The target is a bacterial PqqD family protein: MLNTVYAKHPDMVGRRIADELILVPISREVGEIDSLYVLSDVGARIWDLIDGRPLEQVRDSIVEEFEVNEATAEEDLTVLIEQLKEIGAIRELA

The starting nanobody, numbered sequentially along its chain, is: EVQLVESGGGLVQPGGSLRLSCAASGFDFSKNIMSWVRQAPGKGLEWVATILPRKGLVDYVDSVKGRFTISRDNAKKSLYLQMNSLRAEDTAVYYCAKAELWQKGNQYRGQGTLVTVSS

A model of the two together, with the target as the first chain:
Amino acid sequence: MLNTVYAKHPDMVGRRIADELILVPISREVGEIDSLYVLSDVGARIWDLIDGRPLEQVRDSIVEEFEVNEATAEEDLTVLIEQLKEIGAIRELA
Amino acid sequence: EVQLVESGGGLVQPGGSLRLSCAASGFDFSKNIMSWVRQAPGKGLEWVATILPRKGLVDYVDSVKGRFTISRDNAKKSLYLQMNSLRAEDTAVYYCAKAELWQKGNQYRGQGTLVTVSS
């Protein structure tokens, strides 16, 4: 899991309104993305860090930036990644 | 149980106007982020606009900015979309949507209301 790299679906983009990050669909392809989602501060940062780096590096950045322990960061990352996969917002590259 | 019921769609000519309404129940409307999304024939879902619970905090997809206005009436638990200067590309089923921090059952939207912009 932590060596895994994910890519964002090109039809799911983030829109920031005040302190909220909202993942919204843009209509390029029929049928896969059918919802919009509000992310927490940590979730918004994780979304920004899904840029080709392995999840280990994402976790390490969260530990440093939010001053949380490694186990907490890994748990939160795992939950969000599974949620993003379920809705089709990201996919595994390797 | 959340219910969202959209209304106000119809057939209009290019350049025309429509006002969409969404009646909400089953949740604290005044504290929730509300959005309009649309689905054109043969296309995926497209976000249109979002309004936060606090007044003045809105955002729009670029293609409708300046033409569409999202608003809410918390007392009536209603969401609105004023659509002006309509174009053929605005033809779609429009949905009122409620979202919170993602969890199980993440999105609530109604059955939609059809807007057809045709000469």
């Amino acid at each position: 899991m932590l060596n895994t790299v994910y890519a964002k679906h090109p039809d799911m983009v983030g829109r920031r309104i005040a302190d909220e990050l909202i993942l919204v669909p843009i209509s390029r392809e029929v049928g896969e993305i059918d919802s919009l989602y509000v992310l927490s501060d940590v979730g918004a940062r994780i979304w920004d860090l899904i840029d080709g780096r392995p999840l280990e590096q994402v976790r390490d950045s969260i530990v440093e930036e939010f001053e949380v322990n490694e186990a907490t960061a890994e748990e939160d990352l795992t939950v969000l990644i599974e949620q993003l996969k379920e809705i089709g917002a990201i996919r595994e590259l390797a | 149980e959340v219910q969202l019921v959209e209304s106000g769609g119809g057939l209009v000519q290019p350049g025309g106007s429509l006002r969409l309404s969404c009646a909400a129940s089953g949740f604290d409307f005044s504290k929730n982020i509300m959005s309009w999304v649309r689905q054109a024939p043969g296309k995926g879902l497209e976000w249109v606009a979002t309004i936060l619970p606090r007044k003045g905090l809105v955002d729009y997809v670029d293609s409708v900015k300046g033409r569409f206005t999202i608003s809410r009436d918390n007392a009536k638990k209603s969401l609105y979309l004023q659509m002006n200067s309509l174009r053929a590309e605005d033809t779609a089923v429009y949905y009122c949507a409620k979202a919170e921090l993602w969890q199980k059952g993440n999105q609530y939207r109604g059955q939609g209301t059809l807007v057809t912009v045709s000469s």

All structures and binding outcomes here are computed predictions, not laboratory measurements.

Round 1 makes the mutation p.Asp59Tyr in the binder's CDR2, and it is predicted to be severely damaging. Asp59 forms a salt bridge with target Arg15 and rests against target Ile17. With tyrosine there is no reliable binding pose, plausibly because a neutral ring cannot replace the charge pairing. The starting design remains the running best.

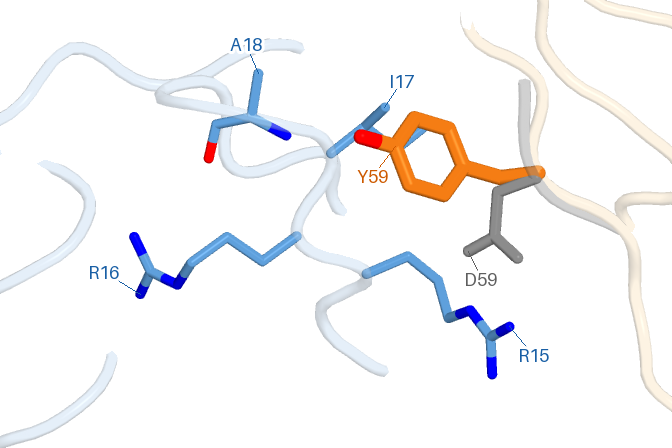
The p.Asp59Tyr variant is laid onto the earlier pose near target Arg15 and Ile17, with the old side chain gray, the new one orange and target residues blue. Throughout, dashed lines are the polar contacts of just the one model drawn; the discussion ignores those that don't recur across predictions.

Round 2 tries p.Glu100Arg in CDR3, giving what is expected to be a much weaker binder. Glu100 only grazes target Val38, yet the arginine variant cannot be placed with confidence. So light a contact does not explain the loss, though the longer, positive side chain may be hard to accommodate.

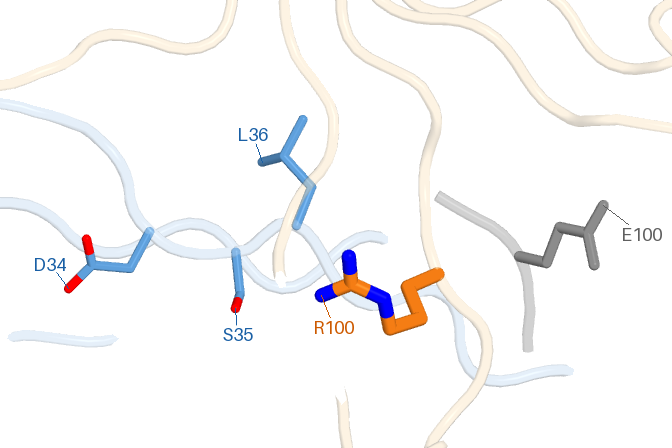
The mutation p.Glu100Arg is shown with target Asp34, Ser35 and Leu36.

In round 3, p.Leu101Trp in CDR3 is predicted to be tolerated, without benefit. Leucine lies against target Val38, Leu39 and Ser40, and tryptophan keeps the first two. Binder Val37 and Trp47 gain packing with target Leu36 and Pro25, respectively, while binder Ile33 loses target Glu20. The exchanges appear to balance, and Leu101 stays.

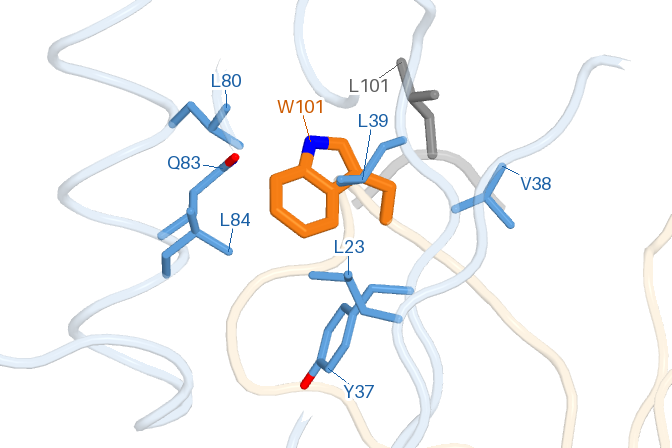
The site of p.Leu101Trp appears with target Tyr37, Val38, Leu39 and Gln83.

Round 4 introduces p.Gln107Gly in CDR3, which is predicted to weaken binding greatly. Gln107 sits against target Ser35 and Leu36 and hydrogen-bonds to the Leu36 backbone. Glycine removes the side chain and may loosen the loop, either of which could explain why no dependable complex emerges.

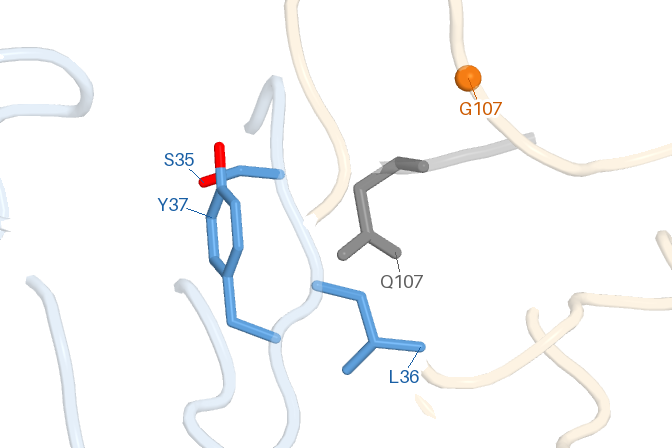
Target Ser35, Leu36 and Tyr37 are drawn around p.Gln107Gly.

Round 5 brings p.Trp102Ile to CDR3 and is predicted to be highly advantageous. Tryptophan makes a backbone hydrogen bond with target Val38, but its packing and its other hydrogen bond involve only target Gln83. Isoleucine keeps the Val38 bond, gives up the one to Gln83, and nestles among the target's strand residues Tyr37 and Leu39 and helix residues Leu80, Gln83 and Leu84. The compact, branched side chain seems to fit this largely hydrophobic pocket better than a broad indole.

Elsewhere, binder Leu45 gains a backbone hydrogen bond with target Ser27, and binder Ile33 and Trp47 add packing against target Ile22 and Pro25, respectively. Binder Ala99 eases away from target Leu36, as does binder Leu101 from target Leu39. This variant becomes the running best.

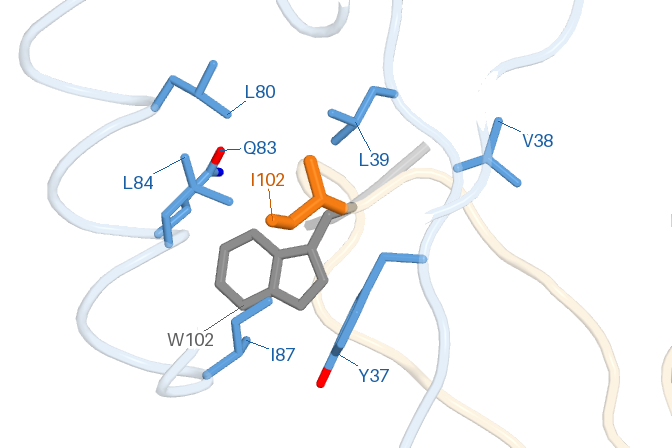
The mutation p.Trp102Ile is shown among target Tyr37, Val38, Leu39, Leu80, Gln83 and Leu84.

Round 6 tests p.Arg54Ser in CDR2, and predicted binding is essentially unchanged. In the running best, Arg54 forms a salt bridge with target Asp19, whereas serine finds no lasting partner. Binder Lys43 also loses contact with target Arg28. Both interactions look dispensable, but with nothing gained, Arg54 is kept.

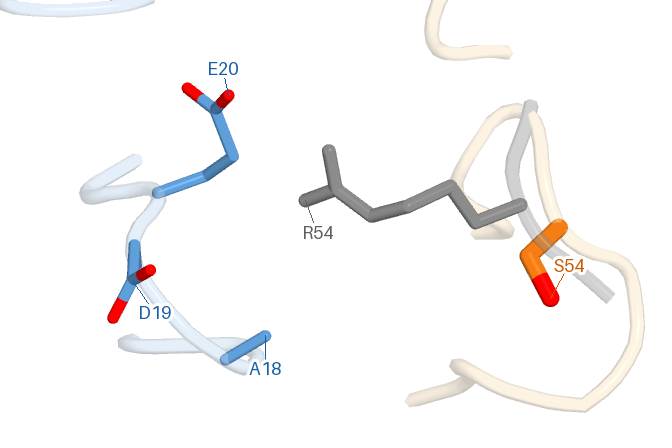
The site of p.Arg54Ser appears with target Ala18, Asp19 and Glu20.

Round 7 repeats p.Gln107Gly, now alongside Ile102, and the result is expected to be a far weaker binder. Here Gln107 leans on target Ser35 and Tyr37 without its earlier hydrogen bond, and glycine again leaves the pose uncertain. This suggests that glutamine's packing, or its influence on loop shape, matters in its own right.

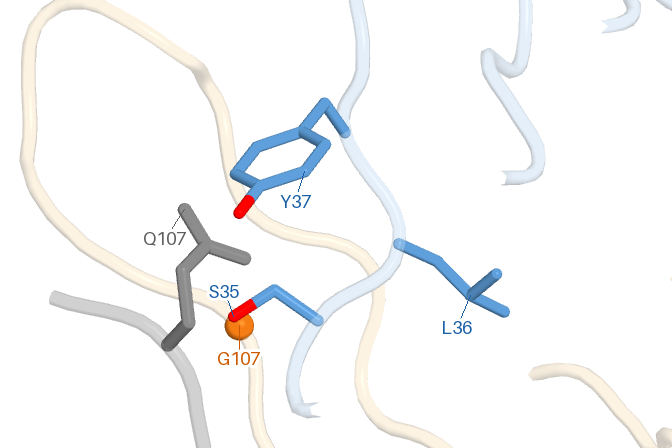
Target Ser35, Leu36 and Tyr37 accompany p.Gln107Gly in this close-up.

In round 8, p.Glu100Tyr in CDR3 is predicted to be very damaging. Glu100 now makes a backbone-to-backbone hydrogen bond with target Val38, while the tyrosine variant has no trustworthy pose. A bulky side chain may disturb the loop geometry that this pairing needs.

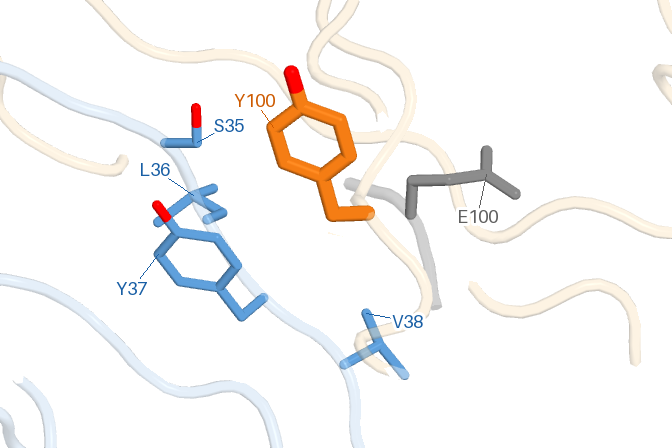
The mutation p.Glu100Tyr is shown beside target Ser35 through Val38.

Round 9 makes p.Leu57Asp in CDR2, which is predicted to strengthen binding. Leucine rests on target Ala18, while aspartate only brushes target Ile17 and Ala18, and binder Lys43 loses its contact with target Arg28. These contacts do not account for the gain, although a polar residue may suit a partly exposed position. Asp57 joins Ile102 in the running best.

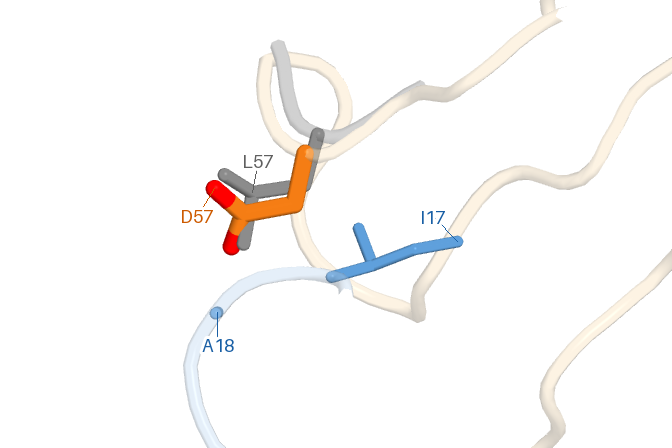
The site of p.Leu57Asp appears with target Ile17 and Ala18.

Round 10 combines p.Ala99Val and p.Gln103Ser in CDR3, yielding what is expected to be a stronger binder. Ala99 hardly reaches target Leu36 and Val38, but valine packs against both and against target Tyr37. Gln103 skims target Ser40 and Gln83, and serine skims only the latter.

Binder Gly105 gains a hydrogen bond to target Tyr37 and binder Gln107 regains its bond to the target Leu36 backbone, while binder Thr50 loses target Ile22. Fuller hydrophobic packing is a plausible cause, but neither mutation is tested alone, so the credit belongs to the pair. Both are carried forward.

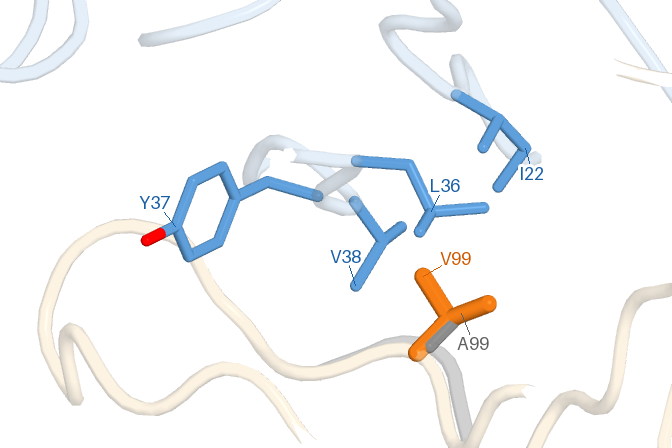
The mutation p.Ala99Val is shown with target Ile22, Leu36, Tyr37 and Val38.

Round 11 places p.Ser35Asp in the binder's CDR1 and is predicted to weaken binding sharply. Binder Ser35 lies just within reach of target Leu36, and the aspartate variant yields no convincing complex. The likely cost is burying a charge next to a hydrophobic side chain.

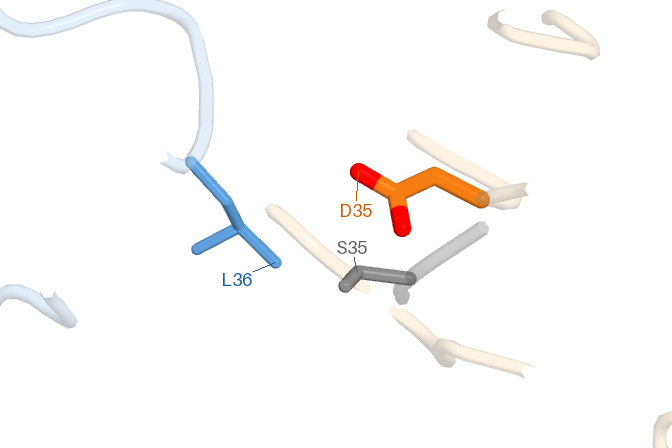
Target Leu36 is drawn beside the binder mutation p.Ser35Asp.

In round 12, p.Val58Tyr in CDR2 is predicted to be neutral. Valine and tyrosine each make only glancing contact with target Ile17, so the larger ring apparently adds nothing to the interface. The running best keeps Val58.

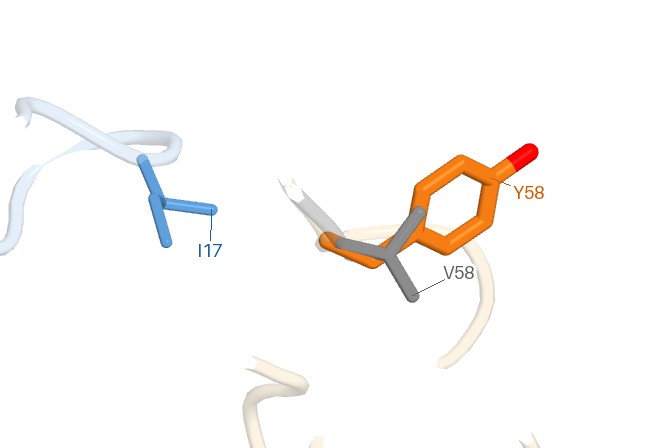
The site of p.Val58Tyr appears with target Ile17.

Round 13 tries p.Val99Tyr in CDR3, and a much weaker binder is expected. Valine fits against target Leu36, Tyr37 and Val38, whereas tyrosine leaves the binding mode unresolved. A space that accepts alanine or valine is probably too tight for an aromatic ring.

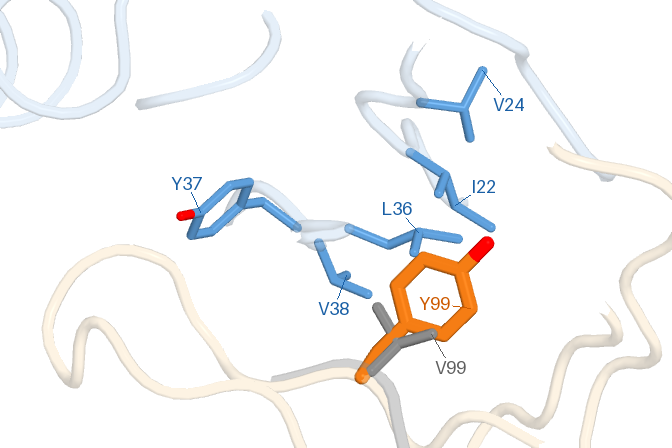
The mutation p.Val99Tyr is shown with target Ile22, Val24 and Leu36 through Val38.

Round 14 introduces p.Ser103Glu in CDR3, with no appreciable change in predicted binding. Serine lightly touches target Gln83, and glutamate adds only a faint contact with target Ser40. The position seems peripheral enough to accept a charge, and Ser103 stays.

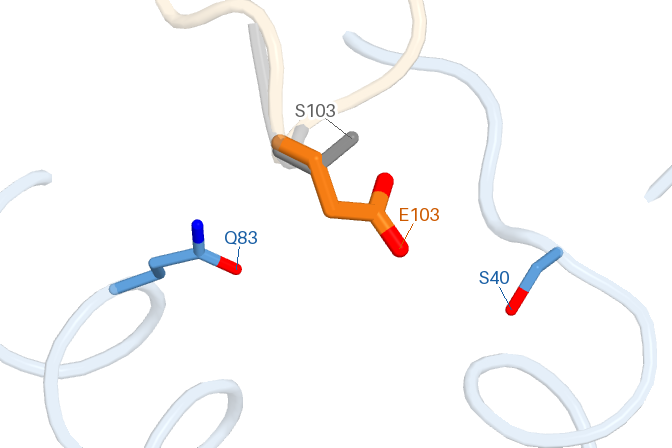
Target Ser40 and Gln83 are drawn near p.Ser103Glu.

In round 15, p.Asp59Leu in CDR2 is predicted to be severely damaging. Leucine could in principle preserve packing against target Ile17, but it cannot form the salt bridge with target Arg15, and no reliable pose results. Together with the tyrosine variant, this points to the carboxylate as the important feature.

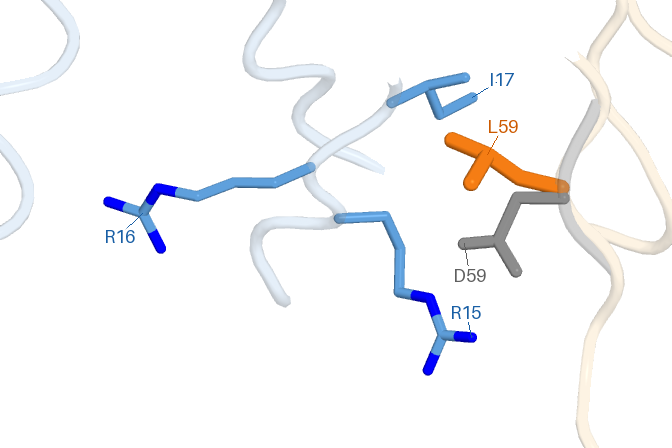
The p.Asp59Leu variant is laid onto the earlier pose beside target Arg15, Arg16 and Ile17.

Round 16 makes p.Ile102Pro in CDR3, which is predicted to weaken binding. Proline retains contact with target Tyr37 and Leu39 but loses Leu80, Gln83 and Leu84 on the target helix. The backbone bond with target Val38 also disappears, consistent with proline's lack of an amide hydrogen, as do the bonds from binder Gly105 and Gln107 to target Tyr37 and Leu36. Ile102 is retained.

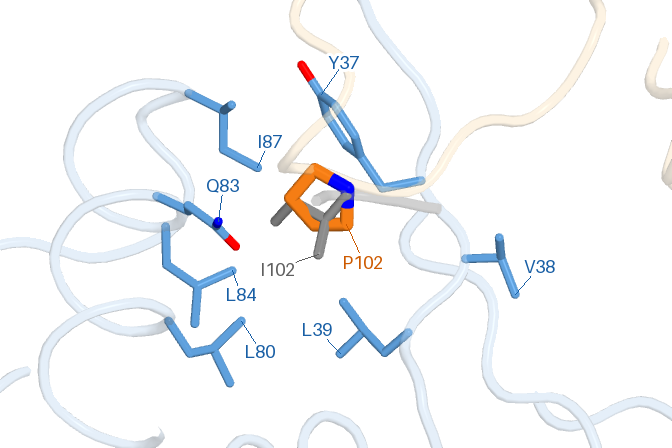
The site of p.Ile102Pro appears with target Tyr37, Val38, Leu39, Leu80, Gln83 and Leu84.

Round 17 tests p.Glu100Thr in CDR3, and it is predicted to be tolerated, with no gain. Threonine keeps the same backbone hydrogen bond with target Val38 as glutamate. Negative charge therefore seems unnecessary here, making size a likelier problem for arginine and tyrosine. The running best is unchanged.

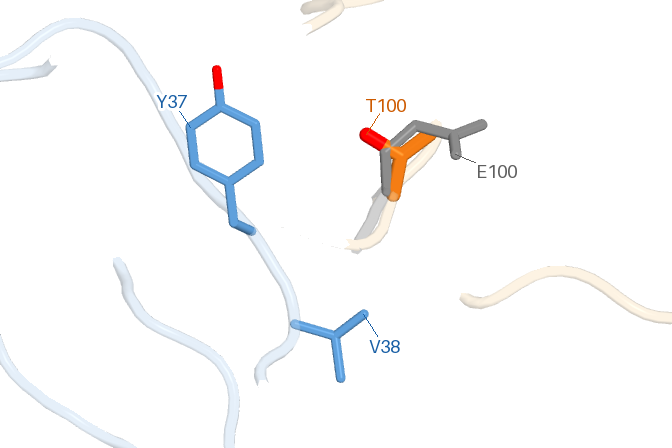
The mutation p.Glu100Thr is shown with target Tyr37 and Val38.

The best design overall comes from round 10 and carries p.Leu57Asp, p.Ala99Val, p.Trp102Ile and p.Gln103Ser. It is expected to be a far stronger binder than the starting nanobody, and its interface is modelled with confidence.

Its sequence is: EVQLVESGGGLVQPGGSLRLSCAASGFDFSKNIMSWVRQAPGKGLEWVATILPRKGDVDYVDSVKGRFTISRDNAKKSLYLQMNSLRAEDTAVYYCAKVELISKGNQYRGQGTLVTVSS

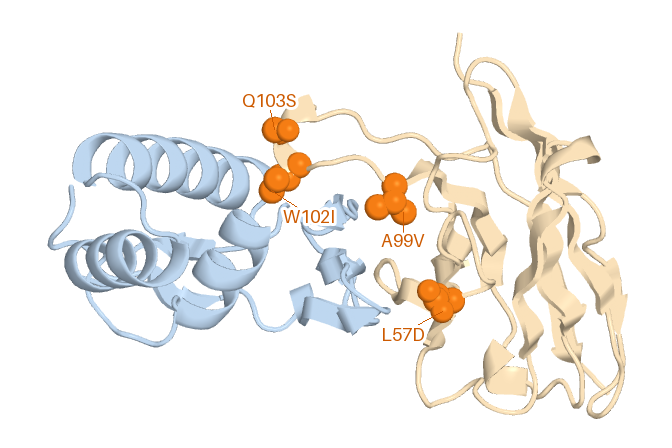
The whole final complex shows the target in pale blue and the binder in pale orange, with side chains that differ from the start as orange spheres.

Against this target, the predictions favor a CDR3 that pairs with the backbone of target Val38 through binder positions 100 and 102. Position 102 does best with isoleucine, a branched hydrophobic residue that spans target Tyr37 and Leu39 and the helix at Leu80, Gln83 and Leu84. A small hydrophobic residue suits binder position 99, though valine's advantage is seen only together with Ser103. Binder Gln107 is favored against target Ser35 through Tyr37, as is Asp59 opposite target Arg15, and aspartate is preferred to leucine at binder position 57 for unclear reasons. Binder Ile33, Leu45, Trp47, Thr50, Leu52, Tyr60 and Arg109 supply further contacts, but their preferences are untested.

The predictions argue against neutral hydrophobic replacements for binder Asp59, bulky residues at 99 or 100, tryptophan or proline at 102, glycine at 107 and aspartate at 35. Binder positions 54, 58, 101 and 103 look more forgiving, since the single mutations tried there leave predicted binding about the same.